User: A methionine sits on one of the target's helices, with arginines and a lysine close by. The target is a VRR-NUC domain-containing protein from Sphingomonadaceae, and the binder is an 87-residue minibinder.

Target: MSEIAIQTRFRARVKMLCPAVSVVAIPNAGKRTRGAAAQVKREGLSAGFPDVMCLWSHGNDPANVEPRIAFIEFKATKGRMSENQSEWFERLARNGFDVSVQRDANEAIAWLRALGAPFLMMEAA

Starting binder: DEEFDDFFEDVFEDMDADDLKELLEDFKNVASSEDFYEFFSDDQLRFMKSLFFSRLDELMEDSDDEEKERLEKLSDEAEELYDRVLN

Backbone model:
Amino acid sequence: MSEIAIQTRFRARVKMLCPAVSVVAIPNAGKRTRGAAAQVKREGLSAGFPDVMCLWSHGNDPANVEPRIAFIEFKATKGRMSENQSEWFERLARNGFDVSVQRDANEAIAWLRALGAPFLMMEAA
Amino acid sequence: DEEFDDFFEDVFEDMDADDLKELLEDFKNVASSEDFYEFFSDDQLRFMKSLFFSRLDELMEDSDDEEKERLEKLSDEAEELYDRVLN
Repeated sequence: MSEIAIQTRFRARVKMLCPAVSVVAIPNAGKRTRGAAAQVKREGLSAGFPDVMCLWSHGNDPANVEPRIAFIEFKATKGRMSENQSEWFERLARNGFDVSVQRDANEAIAWLRALGAPFLMMEAA
Repeated sequence: DEEFDDFFEDVFEDMDADDLKELLEDFKNVASSEDFYEFFSDDQLRFMKSLFFSRLDELMEDSDDEEKERLEKLSDEAEELYDRVLN
């Protein structure tokens, strides 16, 4: 399954199962024309940054919420991490951010559950 | 919402029968939540219904008799669900 197909499936499942989580795409991957690539580079695109970030709040009390952010790098089933992707992964992890590499949408959903994201339906334990 | 509509149009375009079944099962599970209607408007539900059945009809056109029976059962399940959630 292609990287974009996995990412799209993940986003669809989050919108259904955990709509309180914002999934924001970071446009640092994919093919571009020469003109579009030059424009994005001038705007500060950073090669290898994760594909998406997931945002939510932990806690039900507005006066005592903890903002949460998690980054996901999606890879095709046989895809390898580039040097730039590995450097960003290590930088984010070293700075205490939740970051993962995911090759399956259901595994990515399970990871969000483990982080405590507010799913509408608890899985039967 | 135009962002919601555009996204799901792209999602449904590539779904096969197994994908439609998975989505329907997800919807069945979350429809029991007390918070369901806080996140899904009537307009969004009607739009998703239209996309679901449009894609299901496309799959039916290209299916053999055995797959048609499977898709008809899925159609019946989806009709029942959408009748329940759409007042």

How do they meet?

Reply: All structures and binding outcomes here are computed, not measured. That methionine, the target's Met16, lies against binder Phe27, Phe40 and Met48. Binder Asp19 and Asp26 form salt bridges with target Arg9 and Arg13, respectively. Each trial modifies the best design so far and is compared with it.

User: Evaluate F7R/N29F: better binder, worse binder, or equivalent?

Reply: Worse, by prediction. The binder's Phe7, in helix 1, rests against target Thr8, Arg11, Ala12 and Lys15, while its Asn29 grazes Met121. The variant has no reliable placement. Arginine may be repelled by that basic patch, though either substitution could be responsible.

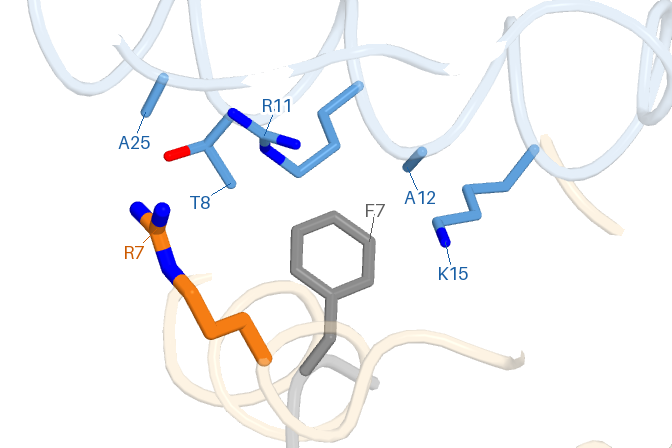
F7R near target Arg11, Ala12 and Lys15, with the old side chain gray, the new orange and the target blue. Each close-up shows one of several predicted models, with close polar atoms joined by dashes; the discussion ignores those that don't recur across predictions.

User: Would F27Y/D35R disrupt binding?

Reply: No, predicted binding improves, and both are kept. Binder Tyr27 covers target Met16 as phenylalanine did, and Arg35, like aspartate, only brushes Leu120. Elsewhere, binder Phe8 reaches Ala12 and Glu22 pairs with Arg13. Neither substitution can be credited alone.

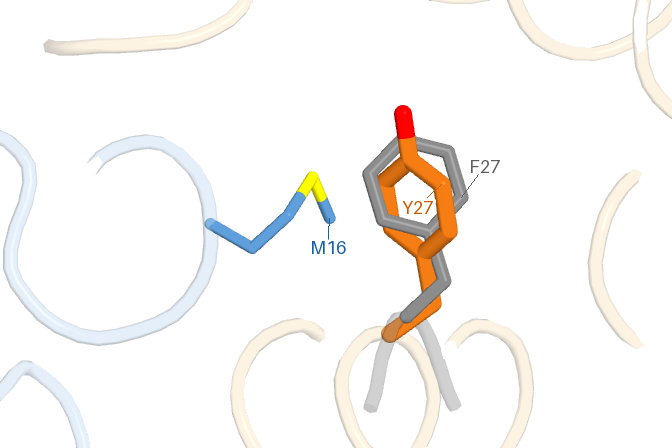
F27Y beside target Met16.

User: Determine whether binding rises after F7Y/D26Y/Y27E/R35A.

Reply: No, it is predicted to fall sharply, with no dependable pose. The binder loses the charge that paired Asp26 with target Arg13, and a carboxylate replaces the ring over Met16. Both are plausible costs.

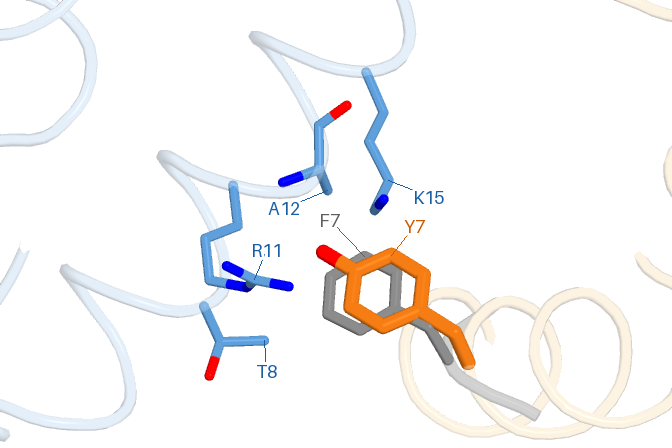
F7Y laid onto the earlier pose, near target Arg11 and Lys15.

User: Is F7Y/E22K/D26G/Y27W better, worse or equivalent?

Reply: Worse in the model, and its placement is uncertain. Glu22 and Asp26, on the binder's helix 2, supplied salt bridges to the target's arginines. Lysine reverses one charge and glycine removes the other, perhaps also loosening the helix.

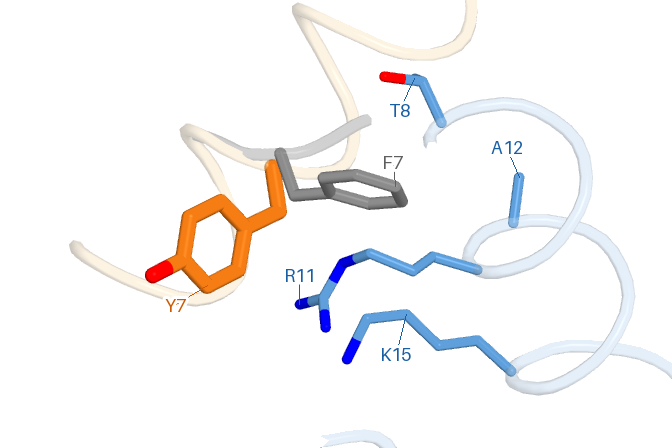
F7Y overlaid on the earlier pose, by target Thr8, Arg11, Ala12 and Lys15.

User: Would F39W disrupt binding?

Reply: Yes, severely, according to the prediction. Phe39, on the binder's helix 3, nestles against the target's loop residues Pro19, Ala20 and Leu120. Tryptophan yields no trustworthy pose, suggesting that its double ring is too bulky here.

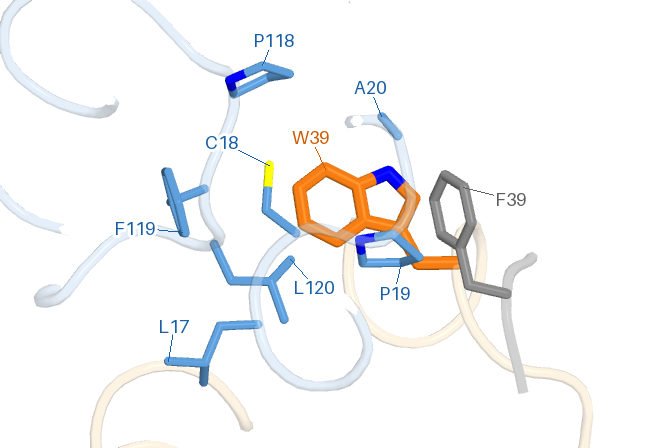
F39W among target Pro19, Ala20 and Leu120.

User: Does binding rise after D26S/S32T?

Reply: No, computed binding drops steeply, leaving the pose unresolved. Serine cannot reproduce binder Asp26's salt bridge to target Arg13. That seems the likelier cause, but threonine also adds a branch to a binder loop touching Met121.

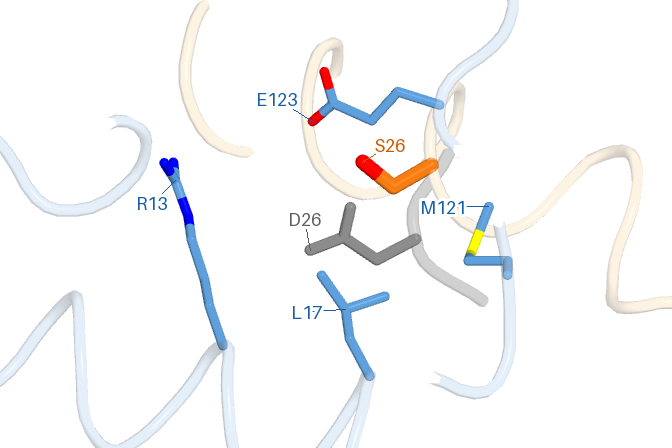
D26S near target Arg13 and Leu17.

User: Evaluate F7R/V30L.

Reply: A much worse binder is predicted, with no settled placement. Arginine again replaces the binder's Phe7. Its Val30, in helix 2, fits against target Leu17 and Leu120, where the longer leucine may be crowded.

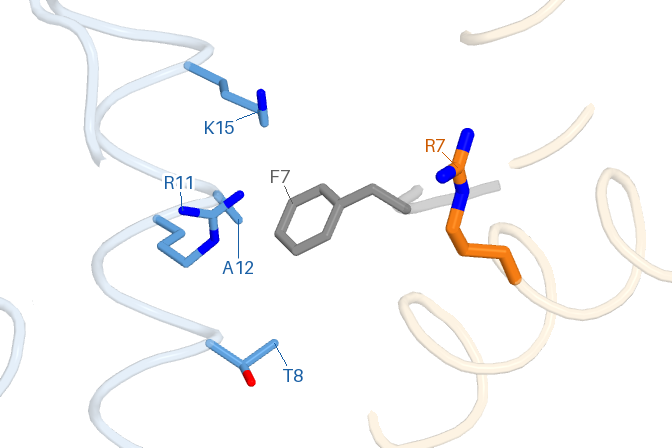
F7R laid onto the earlier pose, near target Arg11 and Lys15.

User: Would F7T/V30Y disrupt binding?

Reply: Yes, the predicted loss is large and the pose unreliable. Threonine offers the target's helix less surface than binder Phe7, while tyrosine puts a large ring in Val30's compact site. Either could hurt.

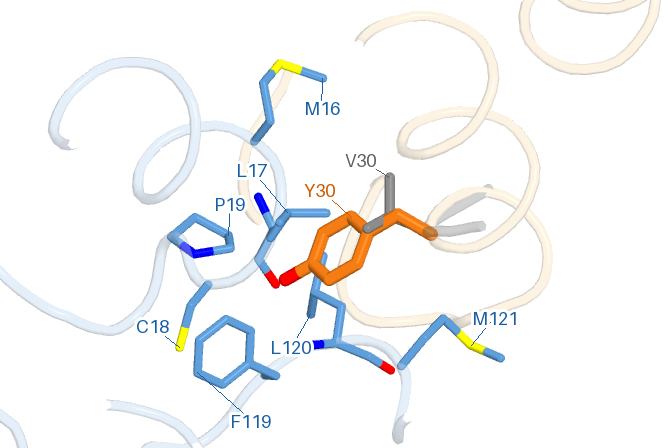
V30Y overlaid on the earlier pose, near target Met16, Leu17 and Leu120.

User: Determine whether binding rises after L23M/Y27F/S32Q/F39M.

Reply: No, it is expected to fall, and no clear pose emerges. Binder Leu23 had no lasting contact, Ser32 touched target Met121, and Y27F restores the starting residue. Flexible methionine may cover target Pro19 less well than a ring, but that is untested alone.

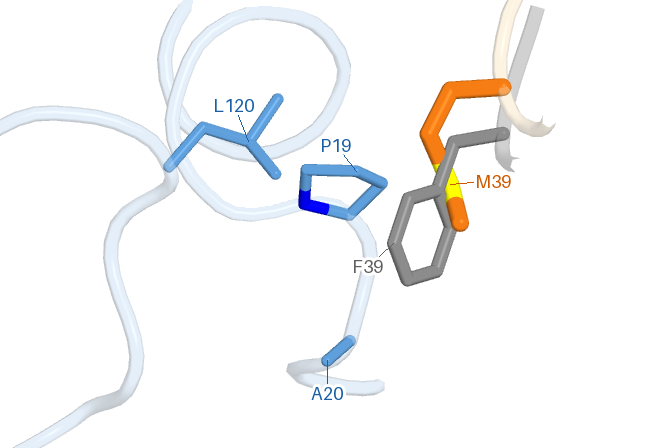
F39M beside target Pro19, Ala20 and Leu120.

User: Is E22Q better, worse or equivalent?

Reply: Far better, by prediction, and it is carried forward. Binder Gln22 gives up glutamate's salt bridges to target Arg9 and Arg13 but still lies along Arg13. Binder Asp14 now pairs with Arg9, Asp19 leans against it, and Arg35 settles on Leu120, while Phe40 leaves Met16. Perhaps a neutral amide relieves crowding among the binder's acids.

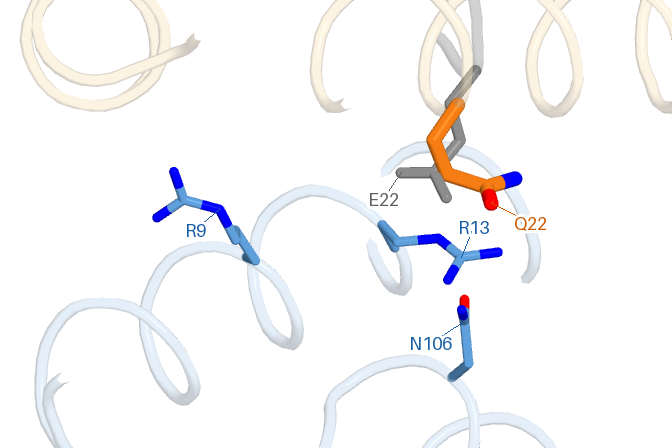
E22Q near target Arg9, Arg13 and Asn106.

User: Would F7Q/D14G disrupt binding?

Reply: Yes, modelled binding weakens greatly. Binder Gln7 hydrogen-bonds to target Lys15 but abandons Arg11 and Ala12. Gly14 loses aspartate's salt bridge and backbone hydrogen bond to Arg9, and binder Phe36 lifts off Met16 and Leu120. The new hydrogen bond apparently cannot compensate.

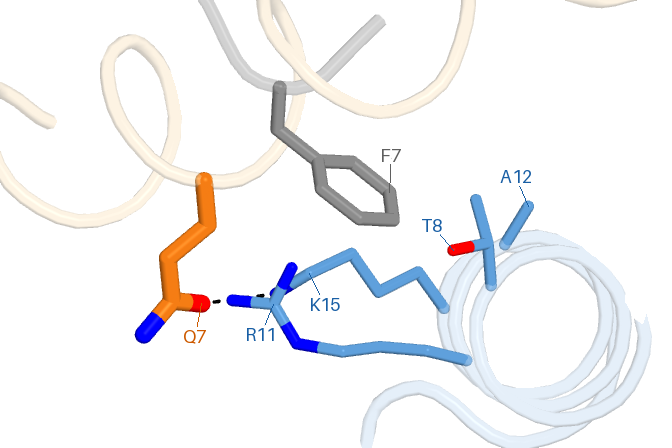
F7Q beside target Arg11, Ala12 and Lys15.

User: Does binding rise after F40Q/E67G?

Reply: Yes, it is predicted to rise, so both stay. Binder loop residue 40 goes from grazing target Lys15 to grazing Met16, and position 67 makes no lasting contact either way. Binder Phe7 regains Thr8 and Asn29 hydrogen-bonds to Met122's backbone, but other packing disappears. The contacts leave this gain unexplained.

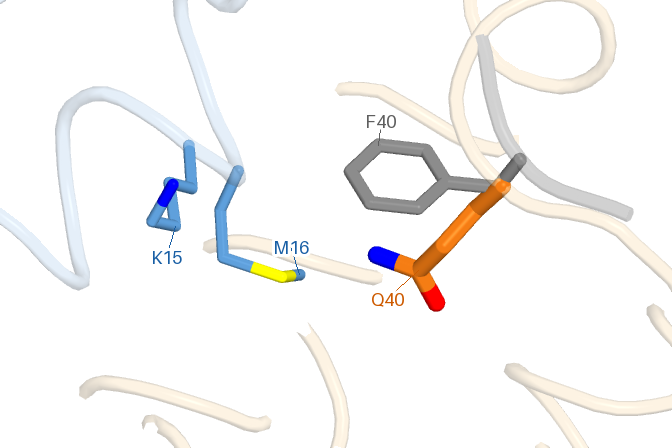
F40Q near target Lys15 and Met16.

User: Evaluate F7D/F8I/L23F/N29P.

Reply: Much worse in the prediction, and the binder shifts. Its Asp7 scarcely reaches the target helix, and Pro29 loses the hydrogen bond to Met122, possibly kinking helix 2. Binder Ile8 and Phe23 both lie against Met16, but the salt bridges from Asp19 and Asp26 vanish.

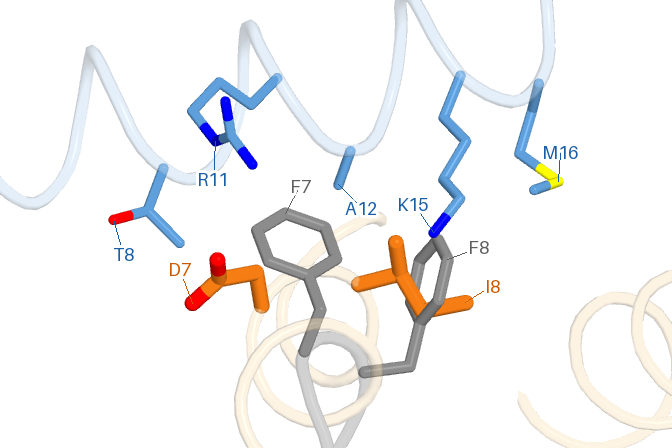
F7D and F8I near target Ala12, Lys15 and Met16.

User: Would D26K/S33D/F36W/F39I disrupt binding?

Reply: Yes, heavily in the model, with no credible pose. Binder Lys26 would face target Arg13 with a like charge, and Asp33 brings an acid to Met121. Helix 3's phenylalanines, which covered Met16, Leu120 and Pro19, also change shape. The blame cannot be divided.

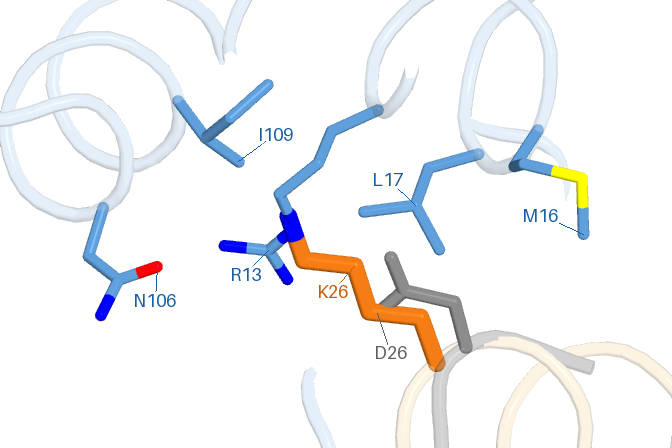
D26K laid onto the earlier pose, near target Arg13 and Leu17.

User: Determine whether binding rises after F8W/N29E/F39Y/D62T.

Reply: Yes, predicted binding rises, and the whole set is retained. Binder Trp8 keeps target Ala12 and Lys15 and adds Met16, which Leu23, Asp26 and Val30 now also meet. Glu29 trades the hydrogen bond to Met122 for a salt bridge with Arg113 and contact with Met121. Tyr39 holds Pro19 but not Ala20, and position 62 stays off the interface. Fuller burial of Met16 and the new charge pair may both help.

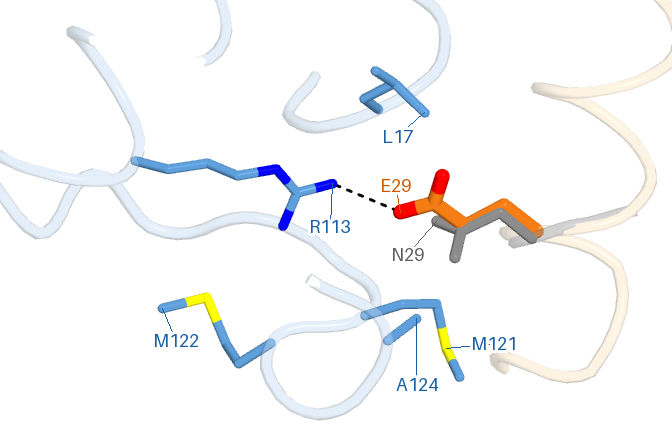
N29E near target Arg113, Met121 and Met122.

User: Is V11I/Y27M better, worse or equivalent?

Reply: Equivalent, as computed, so neither is adopted. Binder Ile11 still meets target Ala12, and Met27 still meets Met16. Similar nonpolar surfaces appear to serve, and added contacts with Leu120 and Met121 bring no clear benefit.

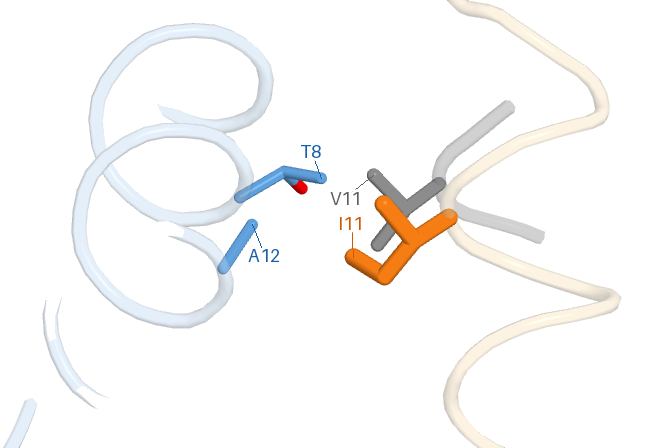
V11I beside target Thr8 and Ala12.

User: Would D19L/Q22M/V30L/Y39L disrupt binding?

Reply: Yes, a large loss is predicted, without a firm pose. Nonpolar side chains replace binder Asp19 and Gln22, which met target Arg9 and Arg13. Position 30 grows again and the ring on Pro19 goes, so several causes are possible.

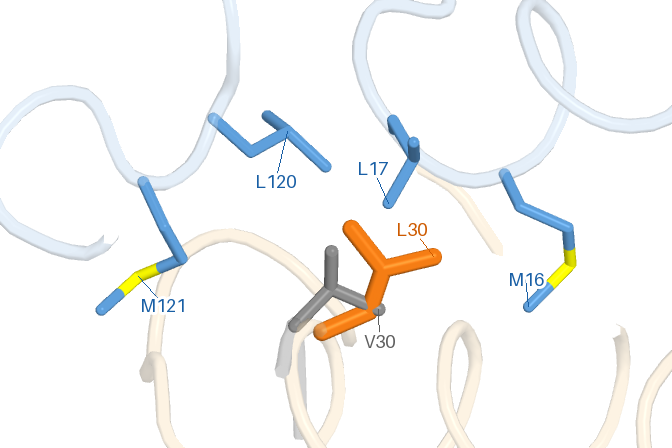
V30L overlaid on the earlier pose, near target Met16, Leu17 and Leu120.

User: Does binding rise after R55Q?

Reply: No, predicted binding stays about level, so it is not kept. Neither arginine nor glutamine at this position in the binder's helix 4 has lasting contact with the target, which probably explains the indifference.

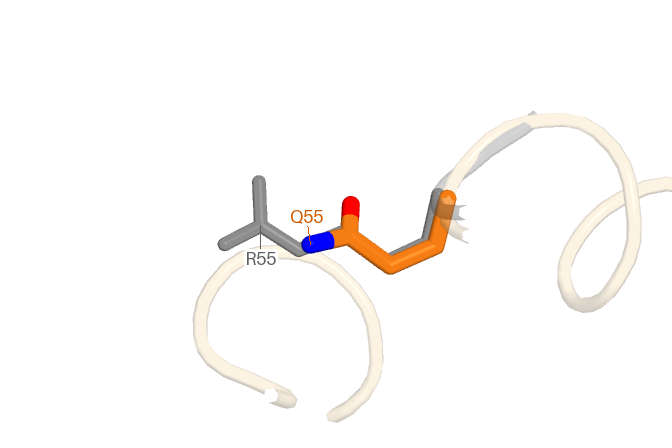
R55Q, with no target residue close enough to draw.

User: Which design comes out best, and what does this target want?

Reply: The best carries F8W/E22Q/F27Y/N29E/D35R/F39Y/F40Q/D62T/E67G. It is predicted to bind far better than the start, with a confidently modelled interface.

Final binder: DEEFDDFWEDVFEDMDADDLKQLLEDYKEVASSERFYEYQSDDQLRFMKSLFFSRLDELMETSDDEGKERLEKLSDEAEELYDRVLN

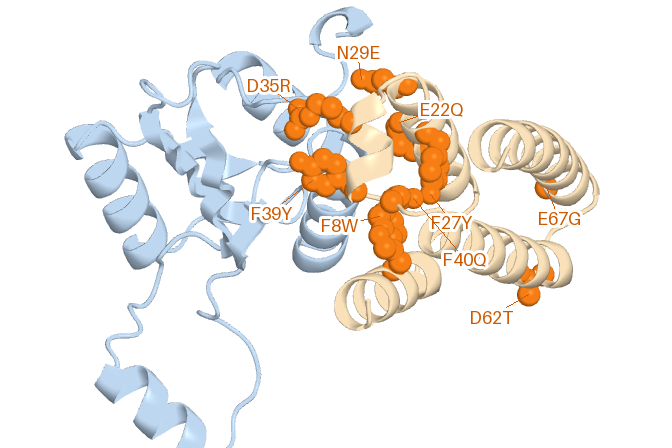
The final complex, with the target pale blue, the binder pale orange and substituted side chains as orange spheres.

The predictions favor a nonpolar collar around the target's Met16, built from binder Trp8, Leu23, Tyr27, Val30 and Phe36, with methionine seemingly tolerated at 27. They also favor binder Phe7 along target Arg11, Ala12 and Lys15, valine or isoleucine at 11 against Ala12, and phenylalanine or tyrosine at 39 against Pro19.

Around this core, they favor binder acids at 19, 26 and 29, facing target Arg9, Arg13 and Arg113, but neutral glutamine at 22.

The clearest thing to avoid is tryptophan at binder position 39. Replacing Phe7 or Asp26, or enlarging Val30, also always accompanied weaker predicted binding, though never as a lone substitution.